# Reshaping a nanobody against a Roseovarius regulatory protein

Our target was the CsgBAC operon transcriptional regulatory protein from Roseovarius, or possibly one domain of it. The site was a largely helical surface, with hydrophobic patches beside charged side chains.

Target sequence: MLPDPEPSEANDIANACQSKPSKLKAHNAAVIAKLTAREFQIMDFIAKGERNKTIARLLGLSEHTIKLHVHNIFGKIGVDNRTSAARWYLSKNAQLEIE

Starting nanobody: QVQLVESGGGLVQAGDSLRLSCAASGRTSSSDNMGWFRQALGKEREFVAVIFGSYDFTYYTDSVKGRFTISRDNAKNTVYLQMNSLKPEDTAVYYCARLNPDSDYPIYEEEAYHYWGQGTQVTVSS

Modelled complex:
Amino acid sequence: MLPDPEPSEANDIANACQSKPSKLKAHNAAVIAKLTAREFQIMDFIAKGERNKTIARLLGLSEHTIKLHVHNIFGKIGVDNRTSAARWYLSKNAQLEIE
Amino acid sequence: QVQLVESGGGLVQAGDSLRLSCAASGRTSSSDNMGWFRQALGKEREFVAVIFGSYDFTYYTDSVKGRFTISRDNAKNTVYLQMNSLKPEDTAVYYCARLNPDSDYPIYEEEAYHYWGQGTQVTVSS
């Protein structure tokens, strides 16, 4: 007699115990709270694939100012390159939360 | 200039849902970044939610996460706040506001917003 408990319940419990997304969401919320409106504007352009020179022209700022914003954004969200920053920004849409 | 008009408020019971709307009129040049704030009687106005950018990036204050959803319809220049599982502590005047894209303030700060609606009352009874 091998009355296995329902394997799906054990899997559900294991998935619930891996609350990595919950801790990541709490950390990201604290990071998001520190980002300024201007930084979000620049991140939206980064996600569109615009280069710093183009962003500077569109916003009426110097390319140096844009570079400083990008550096600060990367530090705040914990990335070291533009592709990762775009990915971070896009992953905060609700549709990516399920994964 | 830009006028923001909230609607959809009312009196409901705890556990009910409401959907607030914020219609923008005047200039129509952007699917502008919009937020919701609320002010309970005797309290400071507090941030609730914001929707930002071409990819509808959203951010919520902790007390409403999982219950409230901000969305928008750019064709109608309208932003929505779907409020589910309402609690008495959600009772407040709800304001929509338009984010100032040039602001150096964090997006949860009132100072980051430069146009405000007149507000709509939401009352949640026990």

All the structures and binding effects here, however plausible, were predicted and never measured. Numbering runs sequentially along each chain, without an antibody scheme.

At the start, the nanobody's CDR2 loop lay against target residues including I32, F40, D44, K48 and Y89, while CDR3 met A33, A37, R38 and F40. Each round made paired substitutions in the best nanobody so far, which we'll call the template.

## Round 1: D56L/Y108W

We began with D56 in CDR2, which grazed the target's N93, and Y108 in CDR3, which rested on A33. The pair was predicted to be harmful. L56 found no steady partner, and W108 still lay on A33, so the extra hydrophobic bulk apparently bought nothing.

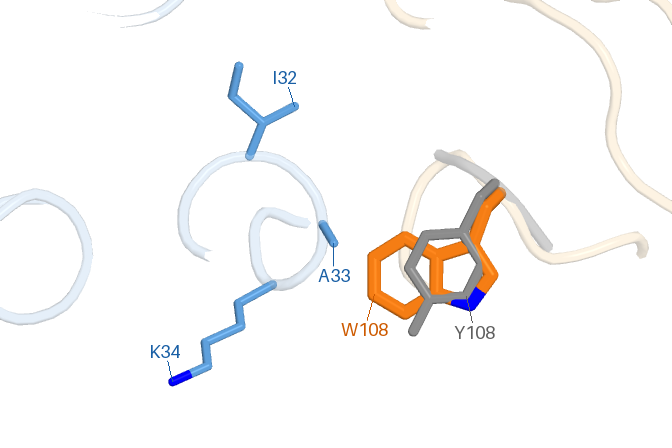
Y108W beside the target's I32, A33 and K34, with the old side chain gray, the new one orange and target residues blue. Throughout, dashed lines are the polar contacts of just the one model drawn; the text counts only contacts that most of the models share.

## Round 2: Y55W/F57S

These CDR2 aromatics covered plenty of target: Y55 touched A47, K48, Y89 and L90 and made a backbone hydrogen bond to N93, while F57 touched I32, F40, Y89 and K92. Replacing them was predicted to be harmful. W55 kept the packing but not the bond, and S57 offered only a hydrogen bond to N93. With neighboring contacts also lost, thinner hydrophobic coverage was a plausible cause.

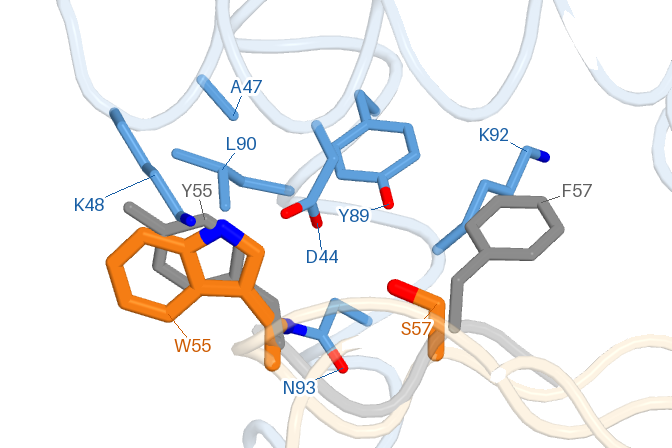
Y55W/F57S among the target's A47, K48, Y89, L90 and N93.

## Round 3: P101H/I107W

In CDR3, P101 brushed the target's A37, R38 and Q41, and I107 sat against A37 and F40. This combination was predicted to be very harmful, and no reliable binding arrangement emerged. Perhaps the larger rings crowded the surface around A37, but we had no trustworthy contacts to check.

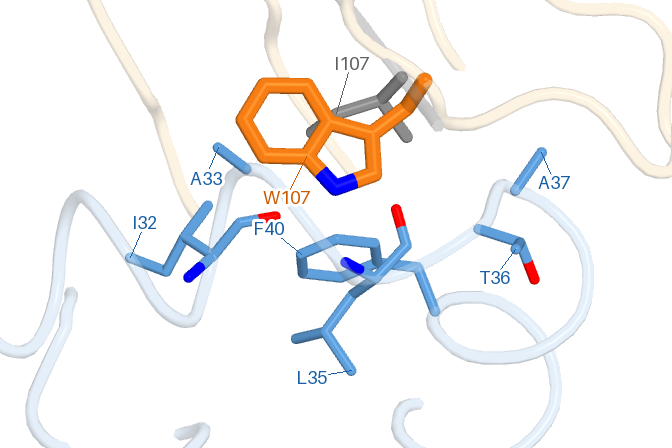
I107W, laid onto the template's pose, near the target's I32, A37 and F40.

## Round 4: F57Q/L99V

Here we changed F57, on the target's I32/F40/Y89/K92 patch, and L99, which leaned on A37. The result was predicted to be harmless but no gain, so the template stayed. Q57 lay against Y89 and hydrogen-bonded to its backbone, while V99 hardly reached A37. The nanobody also shifted, bringing its Y59 onto F40 and K65 onto E97, which may have compensated.

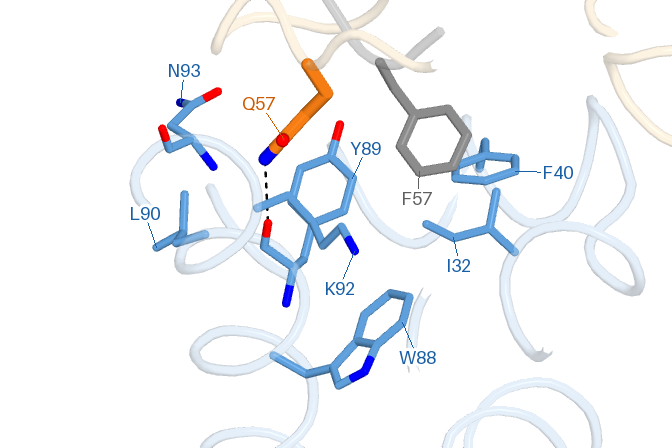
F57Q near the target's I32, F40, W88 and Y89.

## Round 5: G53L/D56S

The nanobody's G53 skimmed D44 and Y89, and D56 skimmed N93. These substitutions were predicted to be harmful. L53 made no lasting contact, and S56 remained marginal. Although binder residues T58 and Y108 gained hydrogen bonds, S54 lost its bond to the target's K48. Glycine permits unusual backbone angles, so replacing it may have strained the loop.

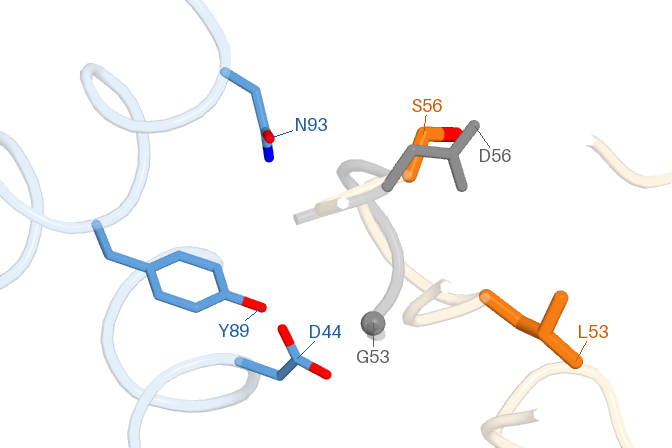
G53L/D56S with the target's D44, Y89 and N93.

## Round 6: Y55F/P101S

We returned to Y55, on the target's A47, K48, Y89 and L90, and P101, at the fringe of A37, R38 and Q41. The pair was predicted to be helpful and became the template. F55 lost the bond to N93 but kept the packing and added D44. S101 formed a backbone-to-backbone hydrogen bond with R38. Serine has the backbone NH that proline lacks and allows more movement, either of which could have helped.

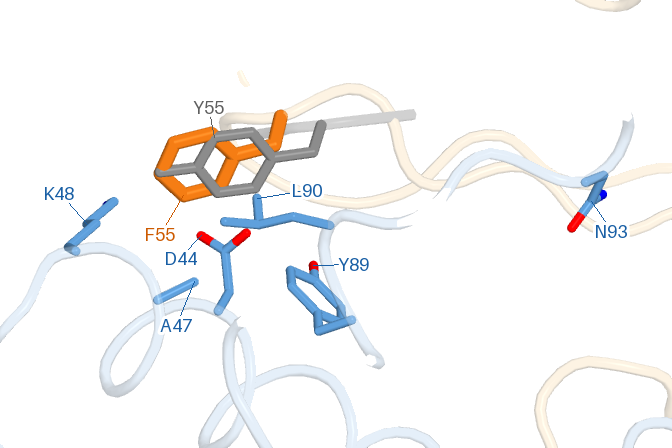
Y55F against the target's D44, A47, K48, Y89 and L90.

## Round 7: S54K/Y59M

The nanobody's S54 hydrogen-bonded to D44 and K48, and Y59 lay on I32. Changing both was predicted to be severely harmful. K54 kept the backbone bond to D44 but lost the side-chain bonds, merely resting against K48, and M59 left I32 for L96. Placing lysine against lysine probably added repulsion where a small hydroxyl had fitted.

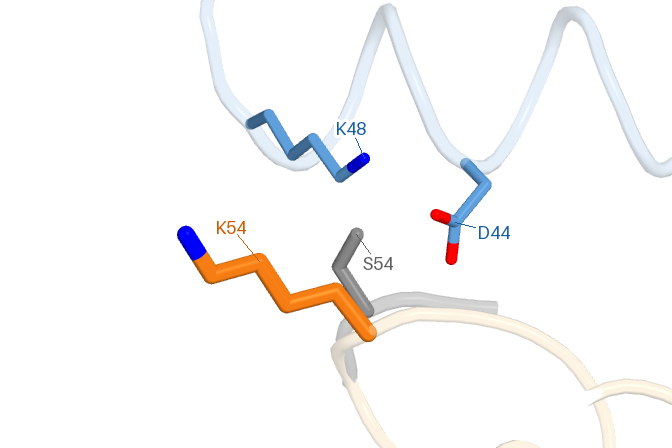
S54K beside the target's D44 and K48.

## Round 8: G53S/D104N

Both positions made only glancing contact: G53 with the target's D44 and Y89, D104 with T36 and R38. Together, the substitutions were predicted to be very harmful. S53 brushed only D44, N104 additionally brushed H69, and the nanobody's F52 slipped off Q41. Those small changes hardly explained the drop, though loop strain or losing negative charge near R38 could have contributed.

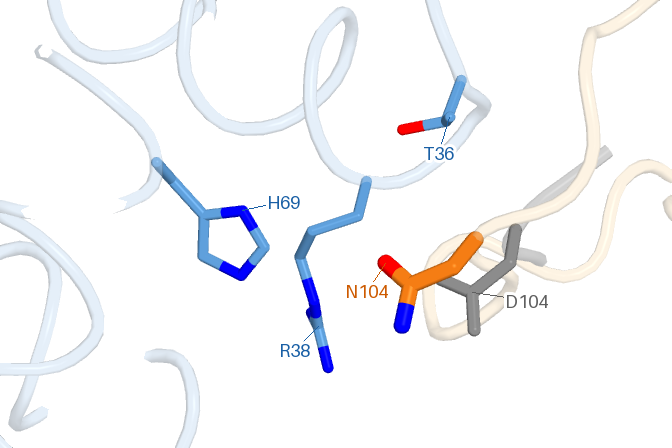
D104N near the target's T36, R38 and H69.

## Round 9: F52I/D102S

Next came F52, which lay on the target's F40 and Q41, and D102, which formed a salt bridge with R38. This pair was predicted to be helpful, and we carried it forward. I52 held only F40, and S102 scarcely touched R38, so the contacts didn't explain the gain. An exposed salt bridge can be worth little once the cost of displacing water is paid.

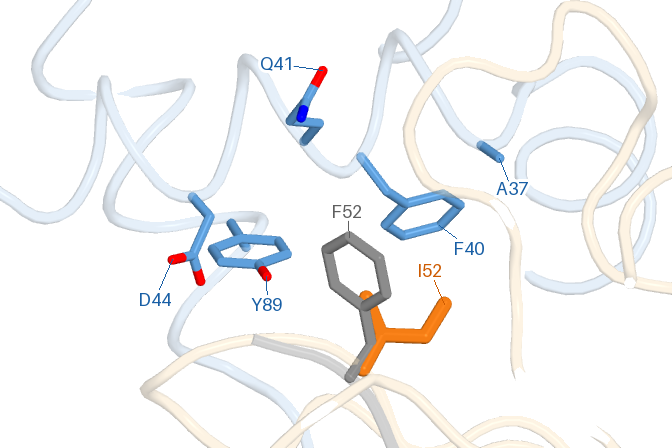
F52I among the target's A37, F40, Q41, D44 and Y89.

## Round 10: N100D/E109A

In CDR3, N100 just reached the target's A37, and E109 had no steady partner. The change was predicted to be helpful, giving us a new template. Yet D100 and A109 made essentially the same contacts as before. Any benefit presumably came indirectly, through loop shape or charge placement.

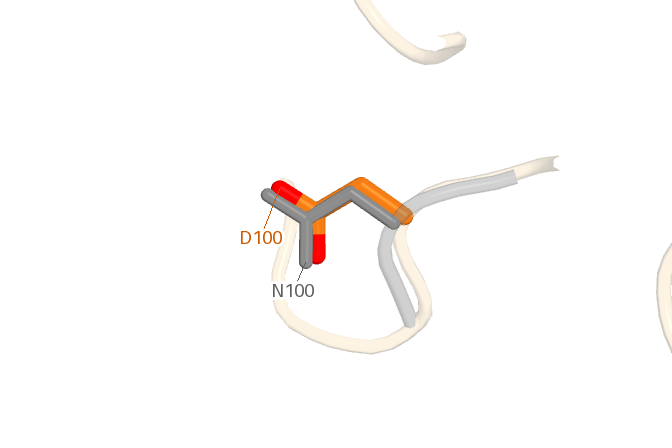
N100D, with no target residue close enough to draw.

## Round 11: F55Y/D100N

This round restored the starting residues at F55, then on the target's D44, A47, K48 and L90, and D100, grazing A37. The reversal was predicted to be harmless, though no improvement, and we kept the template. Contacts were unchanged. That hinted that P101S and E109A had driven their rounds' gains, although the reversions could have offset each other.

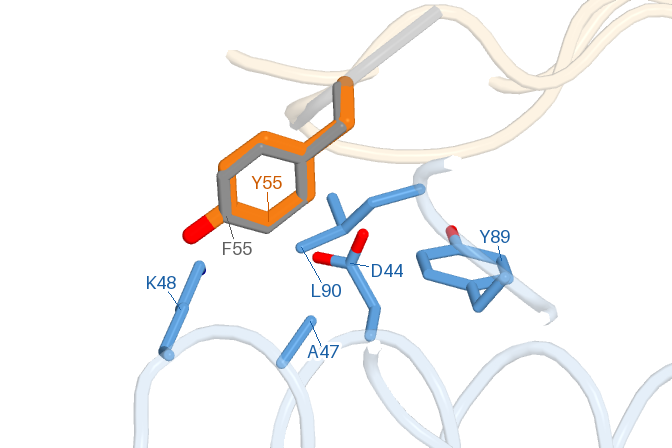
F55Y against the target's D44, A47, K48, Y89 and L90.

## Round 12: D100G/Y105S

Both D100 and Y105 met the target's A37, the first lightly and the second through a backbone hydrogen bond. Shrinking them was predicted to be strongly harmful. Those contacts survived, but the nanobody's F57 lost H27 and S101 lost Q41. The original side chains may have braced CDR3 from within.

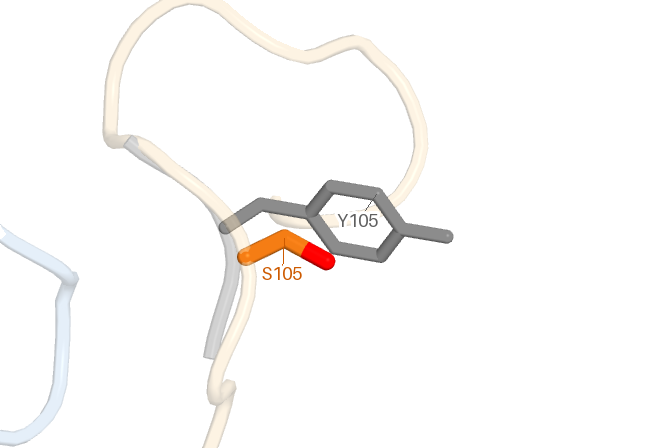
Y105S, with no target residue near enough to show.

## Round 13: I52R/S103K

The nanobody's I52 rested on F40, while S103 bonded backbone to backbone with R38. Introducing positive charges here was predicted to be very harmful. R52 nevertheless kept F40, salt-bridged to D44 and hydrogen-bonded to Y89, and K103 kept its backbone bond, though the binder's F57 lost W88. Partly burying arginine, or placing lysine near R38, may have outweighed the new bonds.

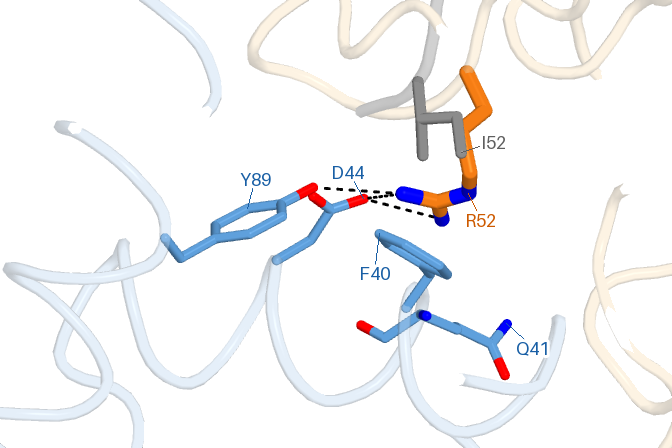
I52R among the target's F40, Q41, D44 and Y89.

## Round 14: D100G/D104E

Of these CDR3 aspartates, D100 grazed the target's A37, and D104 grazed T36 and R38. Their replacement was predicted to be severely harmful. G100 still brushed A37, E104 brushed only T36, and the nanobody's S101 lost both its R38 bond and its Q41 contact. As in round 12, glycine at 100 may have loosened the loop.

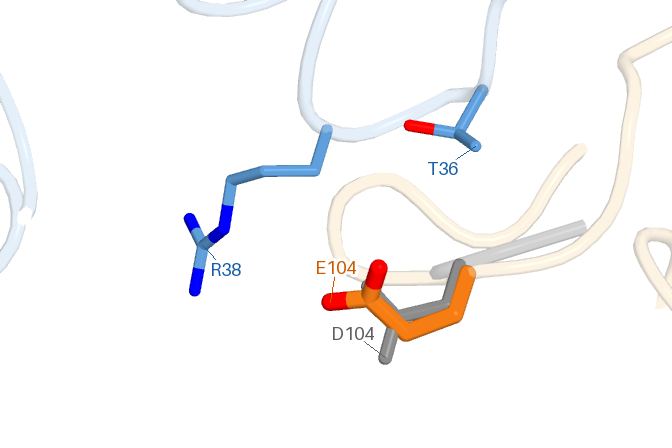
D104E near the target's T36 and R38.

## Round 15: F55E/S102D

The nanobody's F55 covered D44, A47, K48 and L90, and S102 lightly touched R38 and Q41. Making both acidic was predicted to be very harmful. E55 lay only on Y89 and L90, and D102 did not recover its salt bridge. The binder's S54 traded its K48 bond for bonds to Y89, and Y105 lost its bond to A37. Glutamate likely suited this ring-covered patch poorly, particularly near D44.

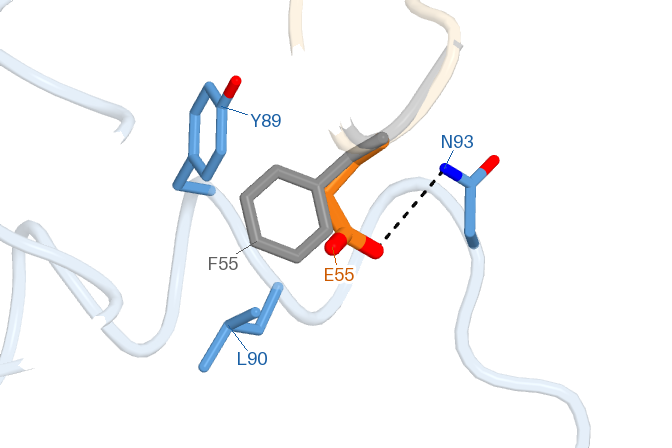
F55E, with the old binder laid onto the new pose, near the target's Y89, L90 and N93.

## Round 16: L99V/D104R

In CDR3, L99 leaned on the target's A37, and D104 skirted T36 and R38. These substitutions were predicted to be harmful. V99 hardly reached A37, and R104 brushed only T36. Since L99V had been tolerated in round 4, albeit in a shifted pose, suspicion fell on placing arginine near R38.

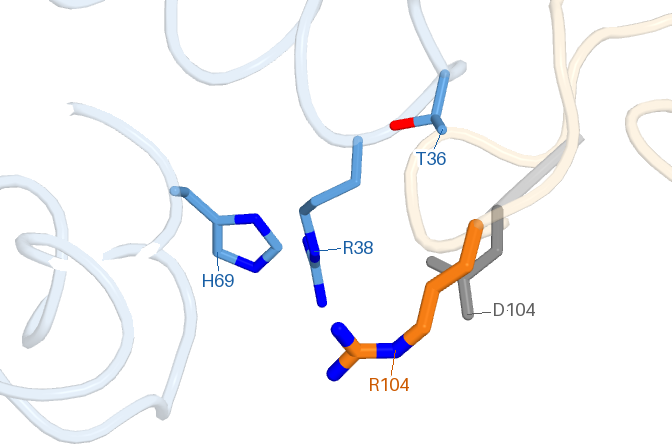
D104R near the target's T36, R38 and H69.

## What the target wanted

The best design was the round 10 template, carrying F52I/Y55F/N100D/P101S/D102S/E109A. It was predicted to bind far better than the start, with a confidently modelled interface.

Final nanobody: QVQLVESGGGLVQAGDSLRLSCAASGRTSSSDNMGWFRQALGKEREFVAVIIGSFDFTYYTDSVKGRFTISRDNAKNTVYLQMNSLKPEDTAVYYCARLDSSSDYPIYAEEAYHYWGQGTQVTVSS

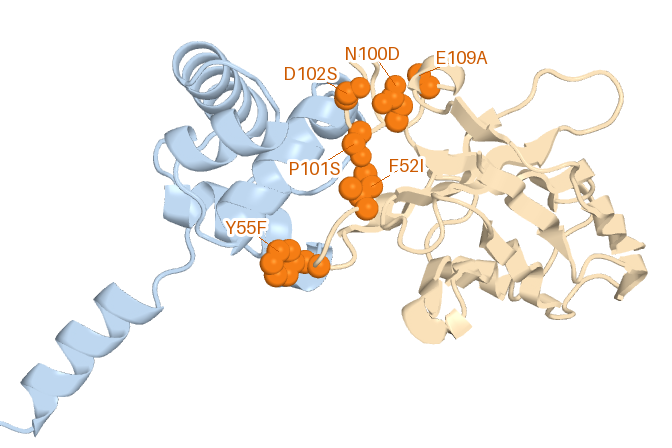
The whole final complex, with the target pale blue, the binder pale orange and side chains that differ from the start as orange spheres.

In CDR2, the predictions favored a compact hydrophobic residue at 52 against the target's F40, serine at 54 bonding to D44 and K48, and phenylalanine or tyrosine at 55 over A47, K48 and L90. The binder's F57 and Y59 covered the patch around I32, although glutamine at 57 was tolerated in a shifted pose.

In CDR3, they favored backbone hydrogen bonds from S101 and S103 to the target's R38, and from Y105 to A37, with L99, I107 and Y108 covering the surface around A33, A37 and F40. A salt bridge to R38 appeared dispensable.

Because substitutions came in pairs, individual blame remained uncertain. Still, the predictions favored keeping the binder's G53, D104 and Y105, and avoiding glycine at 100, bulky rings at 101 and 107, glutamate at 55, and positive charge at 52, 54, 103 and 104.